Interviewer: The target is a C_GCAxxG_C_C family protein from Bacillota.

Target sequence: MSHIEKAKELRAIVTPHYNCAQAVVIPFAQEAGLTDEQAYNIARNFGAGMKMGSVCGGITGGLMVLGLFGVDDPATIKAYYKHFTDHHDGLLNCKDLLAVSAKKGEVKKTHCDGMVYEAIMAVETILKEKGKIA

Starting binder: DKDKDLEMYVFWFIDEEDSYFPSGEKTAFSEIKDMFISFLRKNGIDPKELESIPGFEDLLKNGLRLYGIPIYN

This is the structural model for those sequences.
Amino acid sequence: MSHIEKAKELRAIVTPHYNCAQAVVIPFAQEAGLTDEQAYNIARNFGAGMKMGSVCGGITGGLMVLGLFGVDDPATIKAYYKHFTDHHDGLLNCKDLLAVSAKKGEVKKTHCDGMVYEAIMAVETILKEKGKIA
Amino acid sequence: DKDKDLEMYVFWFIDEEDSYFPSGEKTAFSEIKDMFISFLRKNGIDPKELESIPGFEDLLKNGLRLYGIPIYN
Repeated sequence: MSHIEKAKELRAIVTPHYNCAQAVVIPFAQEAGLTDEQAYNIARNFGAGMKMGSVCGGITGGLMVLGLFGVDDPATIKAYYKHFTDHHDGLLNCKDLLAVSAKKGEVKKTHCDGMVYEAIMAVETILKEKGKIA
Repeated sequence: DKDKDLEMYVFWFIDEEDSYFPSGEKTAFSEIKDMFISFLRKNGIDPKELESIPGFEDLLKNGLRLYGIPIYN
């Protein structure tokens, strides 16, 4: 099962709820040496922009995955953030992204799931380039 | 500020329940309001303090719409 297919599965579950950060991290958990439960718990407070509308949970979830694979060099992190700001009107915060999305007529879940998939793809690209995954 | 607290609680509620709101399908406002009241109680927040805000229902509706939750009456 691909990382995106796993994330889609998690985001379709109503109970228990899987937030955007959990949906990004859990698909990589076992490859990174974590159980699904450990990944659930480390990401549990990062949904809703760290529960305060700050940086998108998909984006912070991606940072957690990069960290789990030992990827932390400033050039890579700068490029990771630039990907999102280039594609999202310079915005990173959950509140701001949702407001722009809602003005376009998008439903919140559709927007948030899109951010999850975008973050997974960005992380996969980085991890493959760094030789961390196949 | 109770108005800002309400906005924050609506935002948190929307994120915790977003998998309940199927993509594109509208939900009755009365159903979402009941869910929001239950969410407040589960989190130790007295709903009466927020329900007493003048225009509470309009503020809740506006918050839901602002963050992309489709609703109907």

All structures and binding outcomes here are computed predictions, not measurements.

What does p.Tyr20Trp do in the binder's first helix?

Designer: Predicted binding is unchanged. Tyr20 has no stable target contact, whereas tryptophan rests against the target's Val14, as binder Ser19 now does. The starting design remains the current lead.

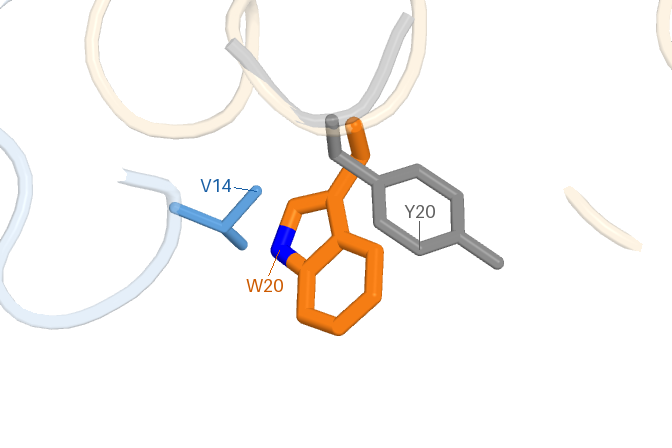
p.Tyr20Trp beside target Val14, with the old side chain gray, the new one orange and target residues blue. The close-ups each come from a single predicted structure, whose polar contacts are dashed; the text counts only contacts that most of the models share.

Interviewer: And p.Trp12Asn, in the same helix?

Designer: It ranks far better and becomes the current lead. Both side chains lie against target Lys51, but asparagine adds a hydrogen bond to its backbone. A compact amide may suit this loop better than a bulky ring.

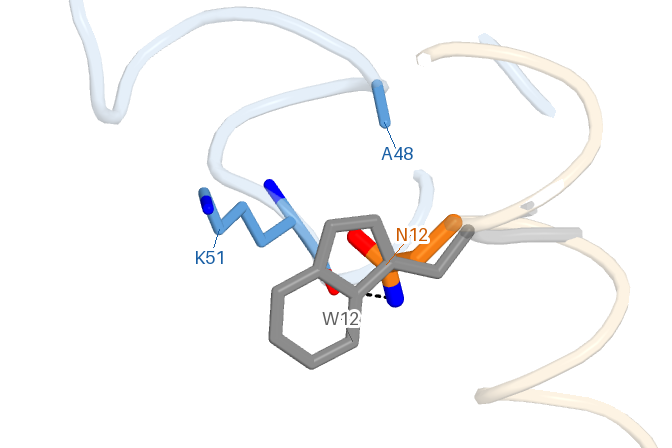
p.Trp12Asn with target Ala48 and Lys51.

Interviewer: What about p.Glu16Arg, one turn along?

Designer: Predicted binding is greatly reduced. The backbone hydrogen bond to target His17 disappears, and arginine brings positive charge near target Lys51, suggesting repulsion. Binder Asp15 also loses its salt bridge to target Lys108.

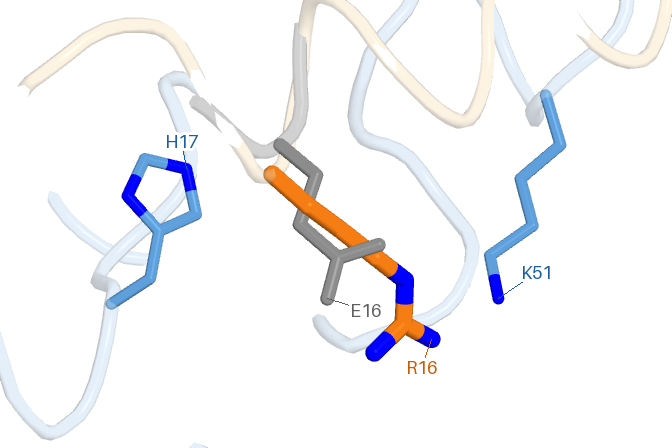
p.Glu16Arg with target His17 and Lys51.

Interviewer: How does p.Phe11Asp/p.Glu16Ala fare?

Designer: It ranks far worse, and the binder cannot be placed reliably. Phe11 normally nestles against the target's Ala48, Gly53, Cys94, Lys95 and Leu98. Burying a charge there could be costly, though either replacement may contribute.

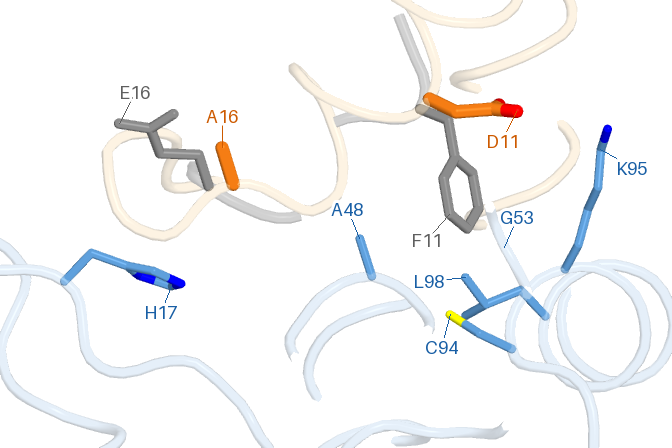
p.Phe11Asp/p.Glu16Ala overlaid on the earlier pose, with target His17, Ala48, Lys95 and Leu98.

Interviewer: What happens with p.Asn12Gln?

Designer: This is expected to be a much weaker binder. Glutamine keeps the hydrogen bond to the backbone of target Lys51 but loses the packing against that residue. Its extra methylene may spoil the fit.

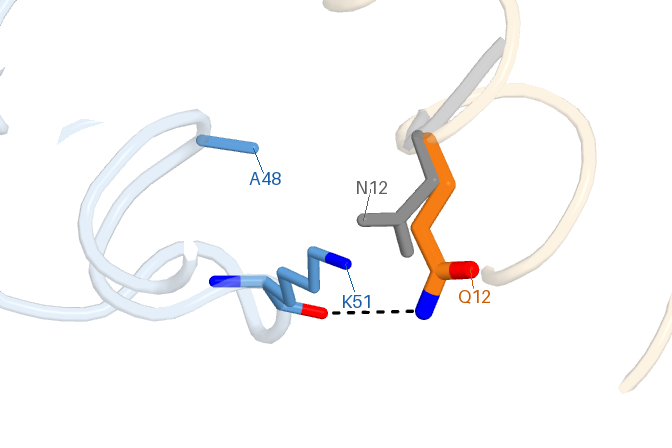
p.Asn12Gln with target Ala48 and Lys51.

Interviewer: And p.Glu31Lys, in the second helix?

Designer: It ranks far worse, with no dependable bound arrangement. Glu31 has no persistent target contact, so the contacts don't explain the cost of reversing its charge.

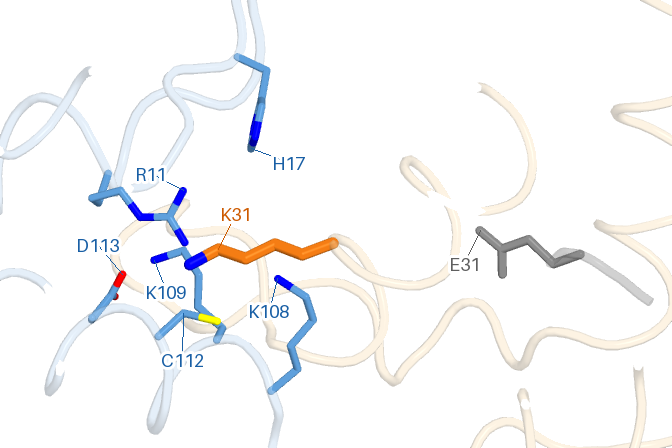
p.Glu31Lys overlaid on the earlier pose, with target Arg11, Lys108 and Lys109 among the residues drawn.

Interviewer: What does p.Asn12Asp do?

Designer: It is predicted to diminish binding sharply. Aspartate forms a salt bridge with target Lys51 but gives up the packing and the hydrogen bond to its backbone. Asparagine's amide can donate a hydrogen bond and a carboxylate cannot, which may be part of the difference.

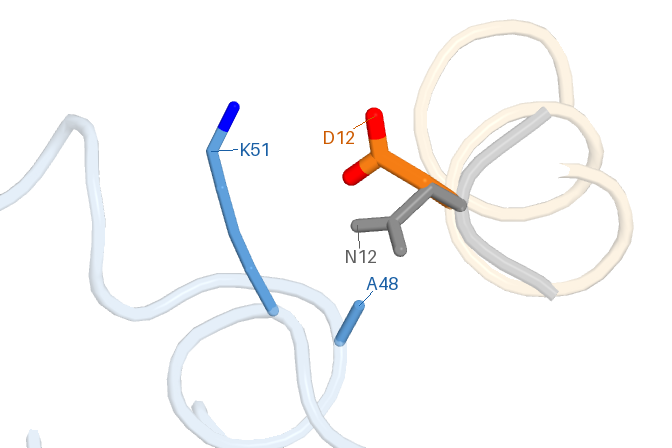
p.Asn12Asp with target Ala48 and Lys51.

Interviewer: How about p.Phe11Leu/p.Ile69Phe?

Designer: The variant ranks about the same and is not kept. Of phenylalanine's target partners, Leu11 retains only Ala48, while position 69, in the terminal loop, loses target Lys108. New contacts elsewhere, including binder Leu66 against target Ala99, may compensate.

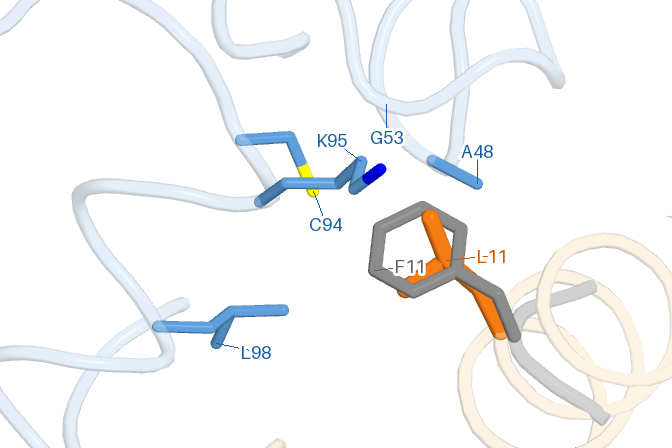
p.Phe11Leu with target Ala48, Gly53, Cys94, Lys95 and Leu98.

Interviewer: And p.Ile14Leu/p.Pro70Val?

Designer: Predicted binding is much reduced. In the first helix, Leu14 only grazes target Lys108, where isoleucine sits snugly, and Val70 loses proline's contact with target Val107. Binder Gly68 also loses its backbone hydrogen bond to Lys108. Proline's rigidity may organize this loop, but its effect isn't isolated.

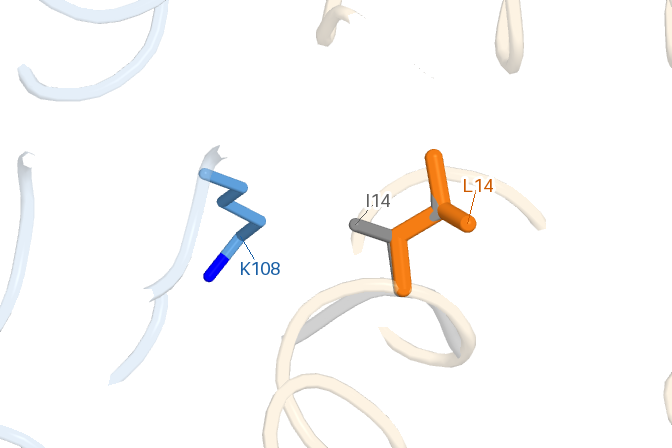
p.Ile14Leu with target Lys108.

Interviewer: What comes of p.Glu16Ile/p.Ser19Ala?

Designer: This first-helix pair ranks worse. Ile16 preserves the backbone hydrogen bond to target His17. Ala19 still touches target Val14 but lacks the hydroxyl that bonds to the backbone of target Arg11. That loss is a plausible cause, although isoleucine may share responsibility.

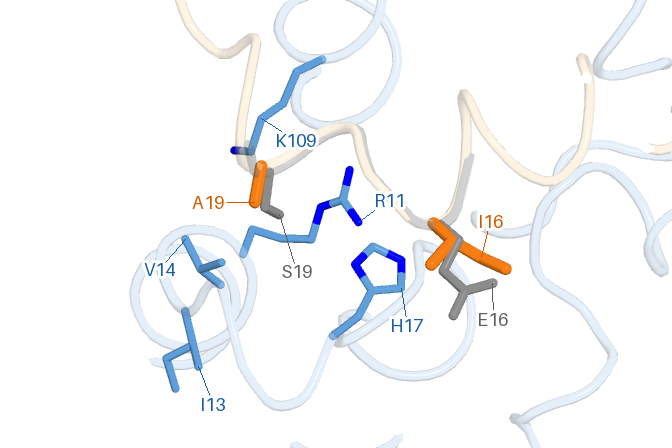
p.Glu16Ile/p.Ser19Ala with target Arg11, Val14 and His17.

Interviewer: And p.Phe11Thr/p.Tyr67Arg?

Designer: A far weaker binder is expected, and its placement is uncertain. Phe11 and the fourth helix's Tyr67 both cover target Lys95 and Leu98. A small polar residue and a positive charge probably suit that leucine and lysine surface poorly.

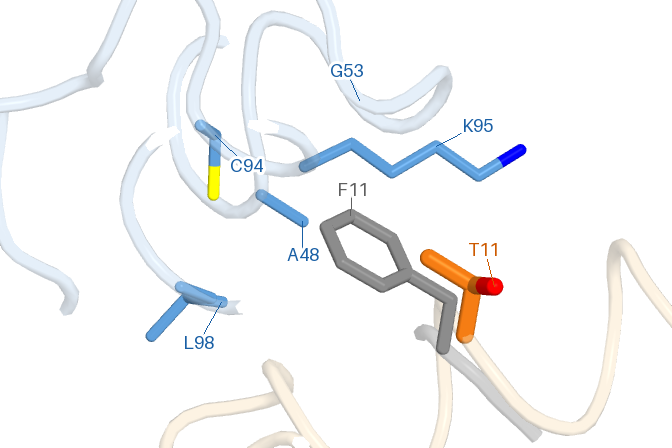
p.Phe11Thr overlaid on the earlier pose, with target Ala48, Gly53, Cys94, Lys95 and Leu98.

Interviewer: What about p.Pro22Ala/p.Gly63Leu?

Designer: Predicted binding is improved, making this the current lead. Loop residue Pro22 only brushes target Lys109 and Thr110, while alanine settles against Lys109. Position 63 makes no steady target contact either way, though leucine may stabilize the fourth helix better than glycine. Either could be responsible, and the gain comes despite binder Asp18 losing target Lys108 and binder Asp15 losing its hydrogen bond to target Ala48.

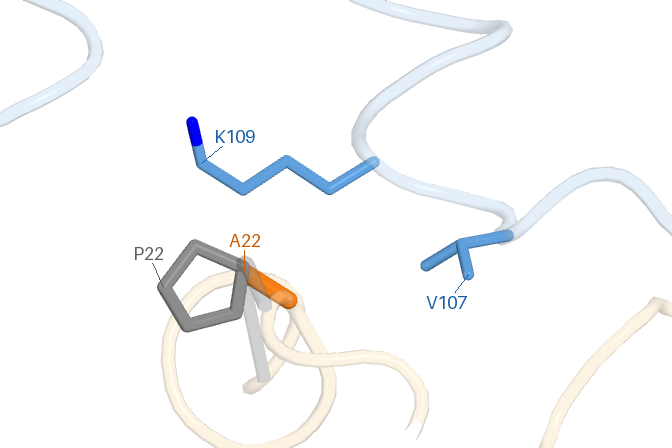
p.Pro22Ala with target Val107 and Lys109.

Interviewer: How does p.Asn12Met/p.Leu66Phe compare?

Designer: It ranks worse. In the fourth helix, Phe66 leans on target Ala99, which leucine hardly reaches. Methionine still touches target Lys51 but loses the hydrogen bond to its backbone, which may outweigh the added packing.

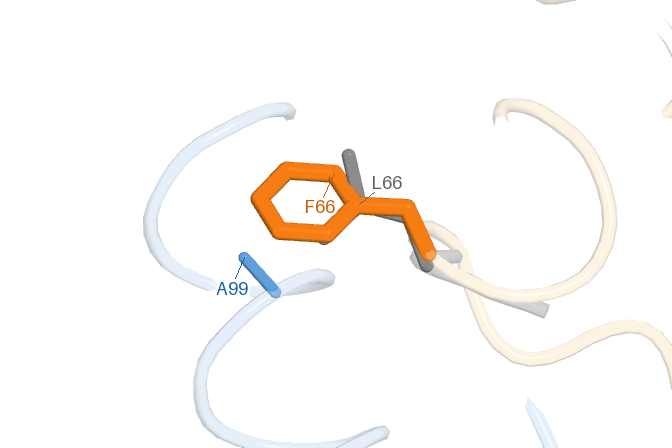
p.Leu66Phe with target Ala99.

Interviewer: And p.Phe11Leu/p.Ala28Pro?

Designer: The pair is predicted to boost binding and becomes the current lead. Leu11 keeps target Lys95 but sheds Gly53, Cys94 and Leu98, and loop position 28 has no lasting target contact before or after. The contacts don't explain the gain. Proline might stiffen its loop, but neither replacement appears alone.

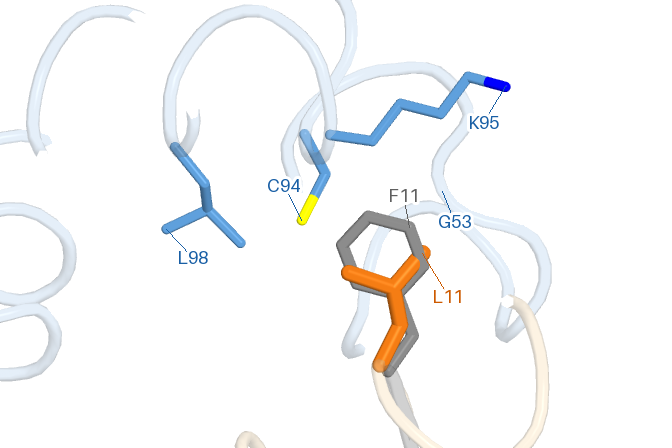
p.Phe11Leu with target Gly53, Cys94, Lys95 and Leu98.

Interviewer: What does p.Asn12Trp/p.Tyr67Phe give?

Designer: Predicted binding is reduced. Trp12 keeps both the packing and the hydrogen bond with target Lys51 here, so that bond alone cannot explain asparagine's advantage. Phe67 still covers target Lys95 and Leu98, but binder Leu11 loses Lys95, perhaps reflecting a shifted fit.

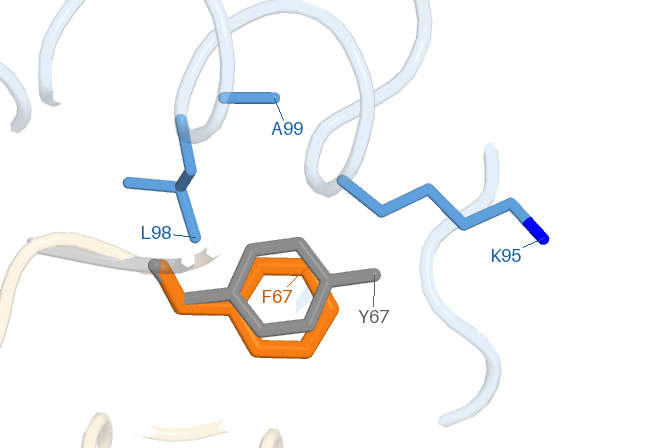
p.Tyr67Phe with target Lys95, Leu98 and Ala99.

Interviewer: How about p.Asp18Asn/p.Tyr67Glu?

Designer: It ranks far worse. In the first helix, position 18 trades its salt bridge with target Arg11 for a hydrogen bond to target Lys108. Glu67 keeps target Leu98, but both it and binder Leu11 lose their packing against Lys95. Lost charge pairing and lost coverage may both matter.

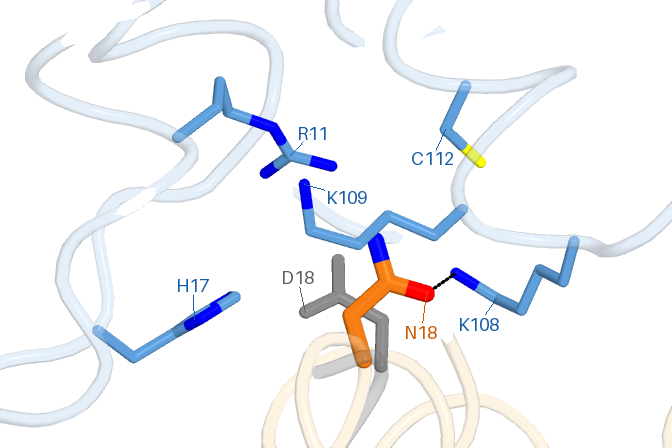
p.Asp18Asn with target Arg11, Lys108 and Lys109.

Interviewer: And p.Ile14Leu/p.Asn62Glu?

Designer: Predicted binding is essentially unchanged, so the current lead stays. Leu14 lies against target Lys108 as isoleucine does, although binder Asp15 loses its salt bridge there. Position 62, in the fourth helix, remains without a steady partner. Leucine thus seems tolerable at 14 with Pro70 in place.

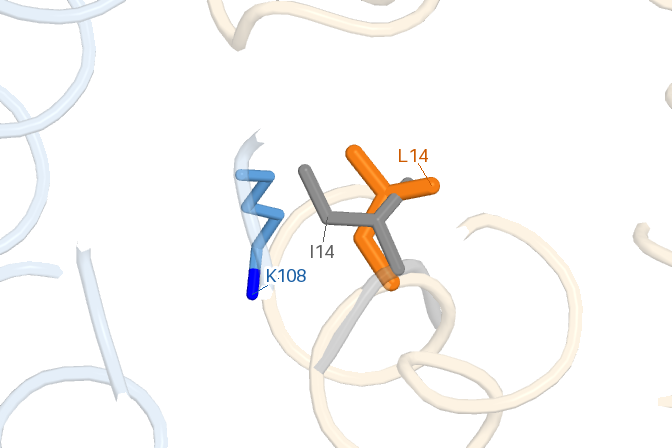
p.Ile14Leu with target Lys108.

Interviewer: What happens with p.Asn12Asp/p.Tyr67Gln?

Designer: This is expected to be a weaker binder. Asp12 stays against target Lys51 but swaps the hydrogen bond to its backbone for a salt bridge. Gln67 keeps tyrosine's partners and adds a hydrogen bond to the backbone of target Lys95, while binder Leu11 loses that lysine. The new polar contacts apparently don't cover the losses.

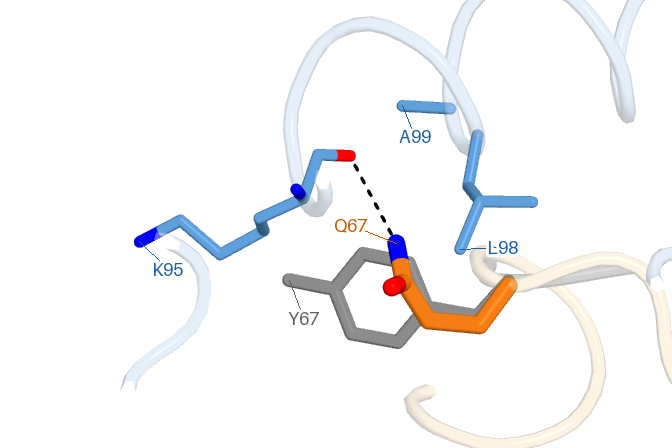
p.Tyr67Gln with target Lys95, Leu98 and Ala99.

Interviewer: And p.Glu16Tyr?

Designer: It ranks level with the current lead and isn't carried forward. Tyrosine preserves the backbone hydrogen bond to target His17 and adds packing against it, suggesting that negative charge is dispensable here.

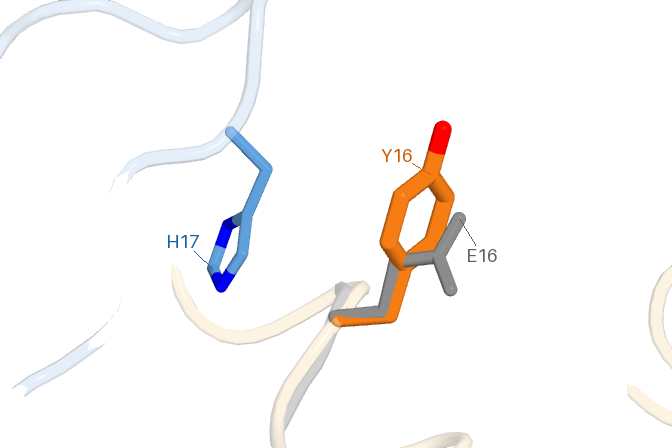
p.Glu16Tyr with target His17.

Interviewer: Which design is best overall?

Designer: The one carrying p.Phe11Leu/p.Trp12Asn/p.Pro22Ala/p.Ala28Pro/p.Gly63Leu. It ranks far better than the start, and its interface is predicted with confidence.

Final binder: DKDKDLEMYVLNFIDEEDSYFASGEKTPFSEIKDMFISFLRKNGIDPKELESIPGFEDLLKNLLRLYGIPIYN

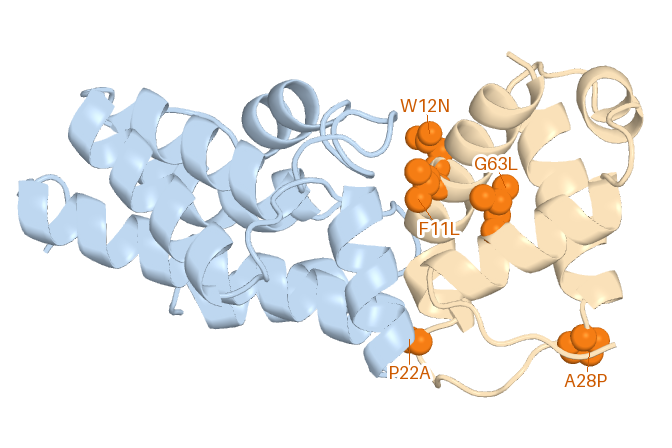
The final complex, with the target pale blue, the binder pale orange and side chains that differ from the start as orange spheres.

Interviewer: What does this target want from a binder?

Designer: The predictions favor a first helix whose acidic residues meet the target's basic ones: binder Glu7 with Lys95, Asp15 with Lys108 and Asp18 with Arg11. At binder position 12 they prefer asparagine, which fits against target Lys51 and bonds to its backbone. Binder positions 15 and 16 hold target His17 through their backbones.

They also favor nonpolar surface around those polar contacts: binder Met8 on target Met52, Leu11 and Tyr67 on target Lys95, Tyr67 on target Leu98, Ile14 and Ile69 on target Lys108, and Ala22 on target Lys109. Paired replacements give more tentative support for keeping the binder's Ser19, Pro28, Leu63 and Pro70.

The predictions disfavor positive charge at binder positions 16 and 31, and longer or acidic side chains at 12. Variants with polar residues at 11, a neutral residue at 18 or charge at 67 also rank far worse, though each carries another replacement.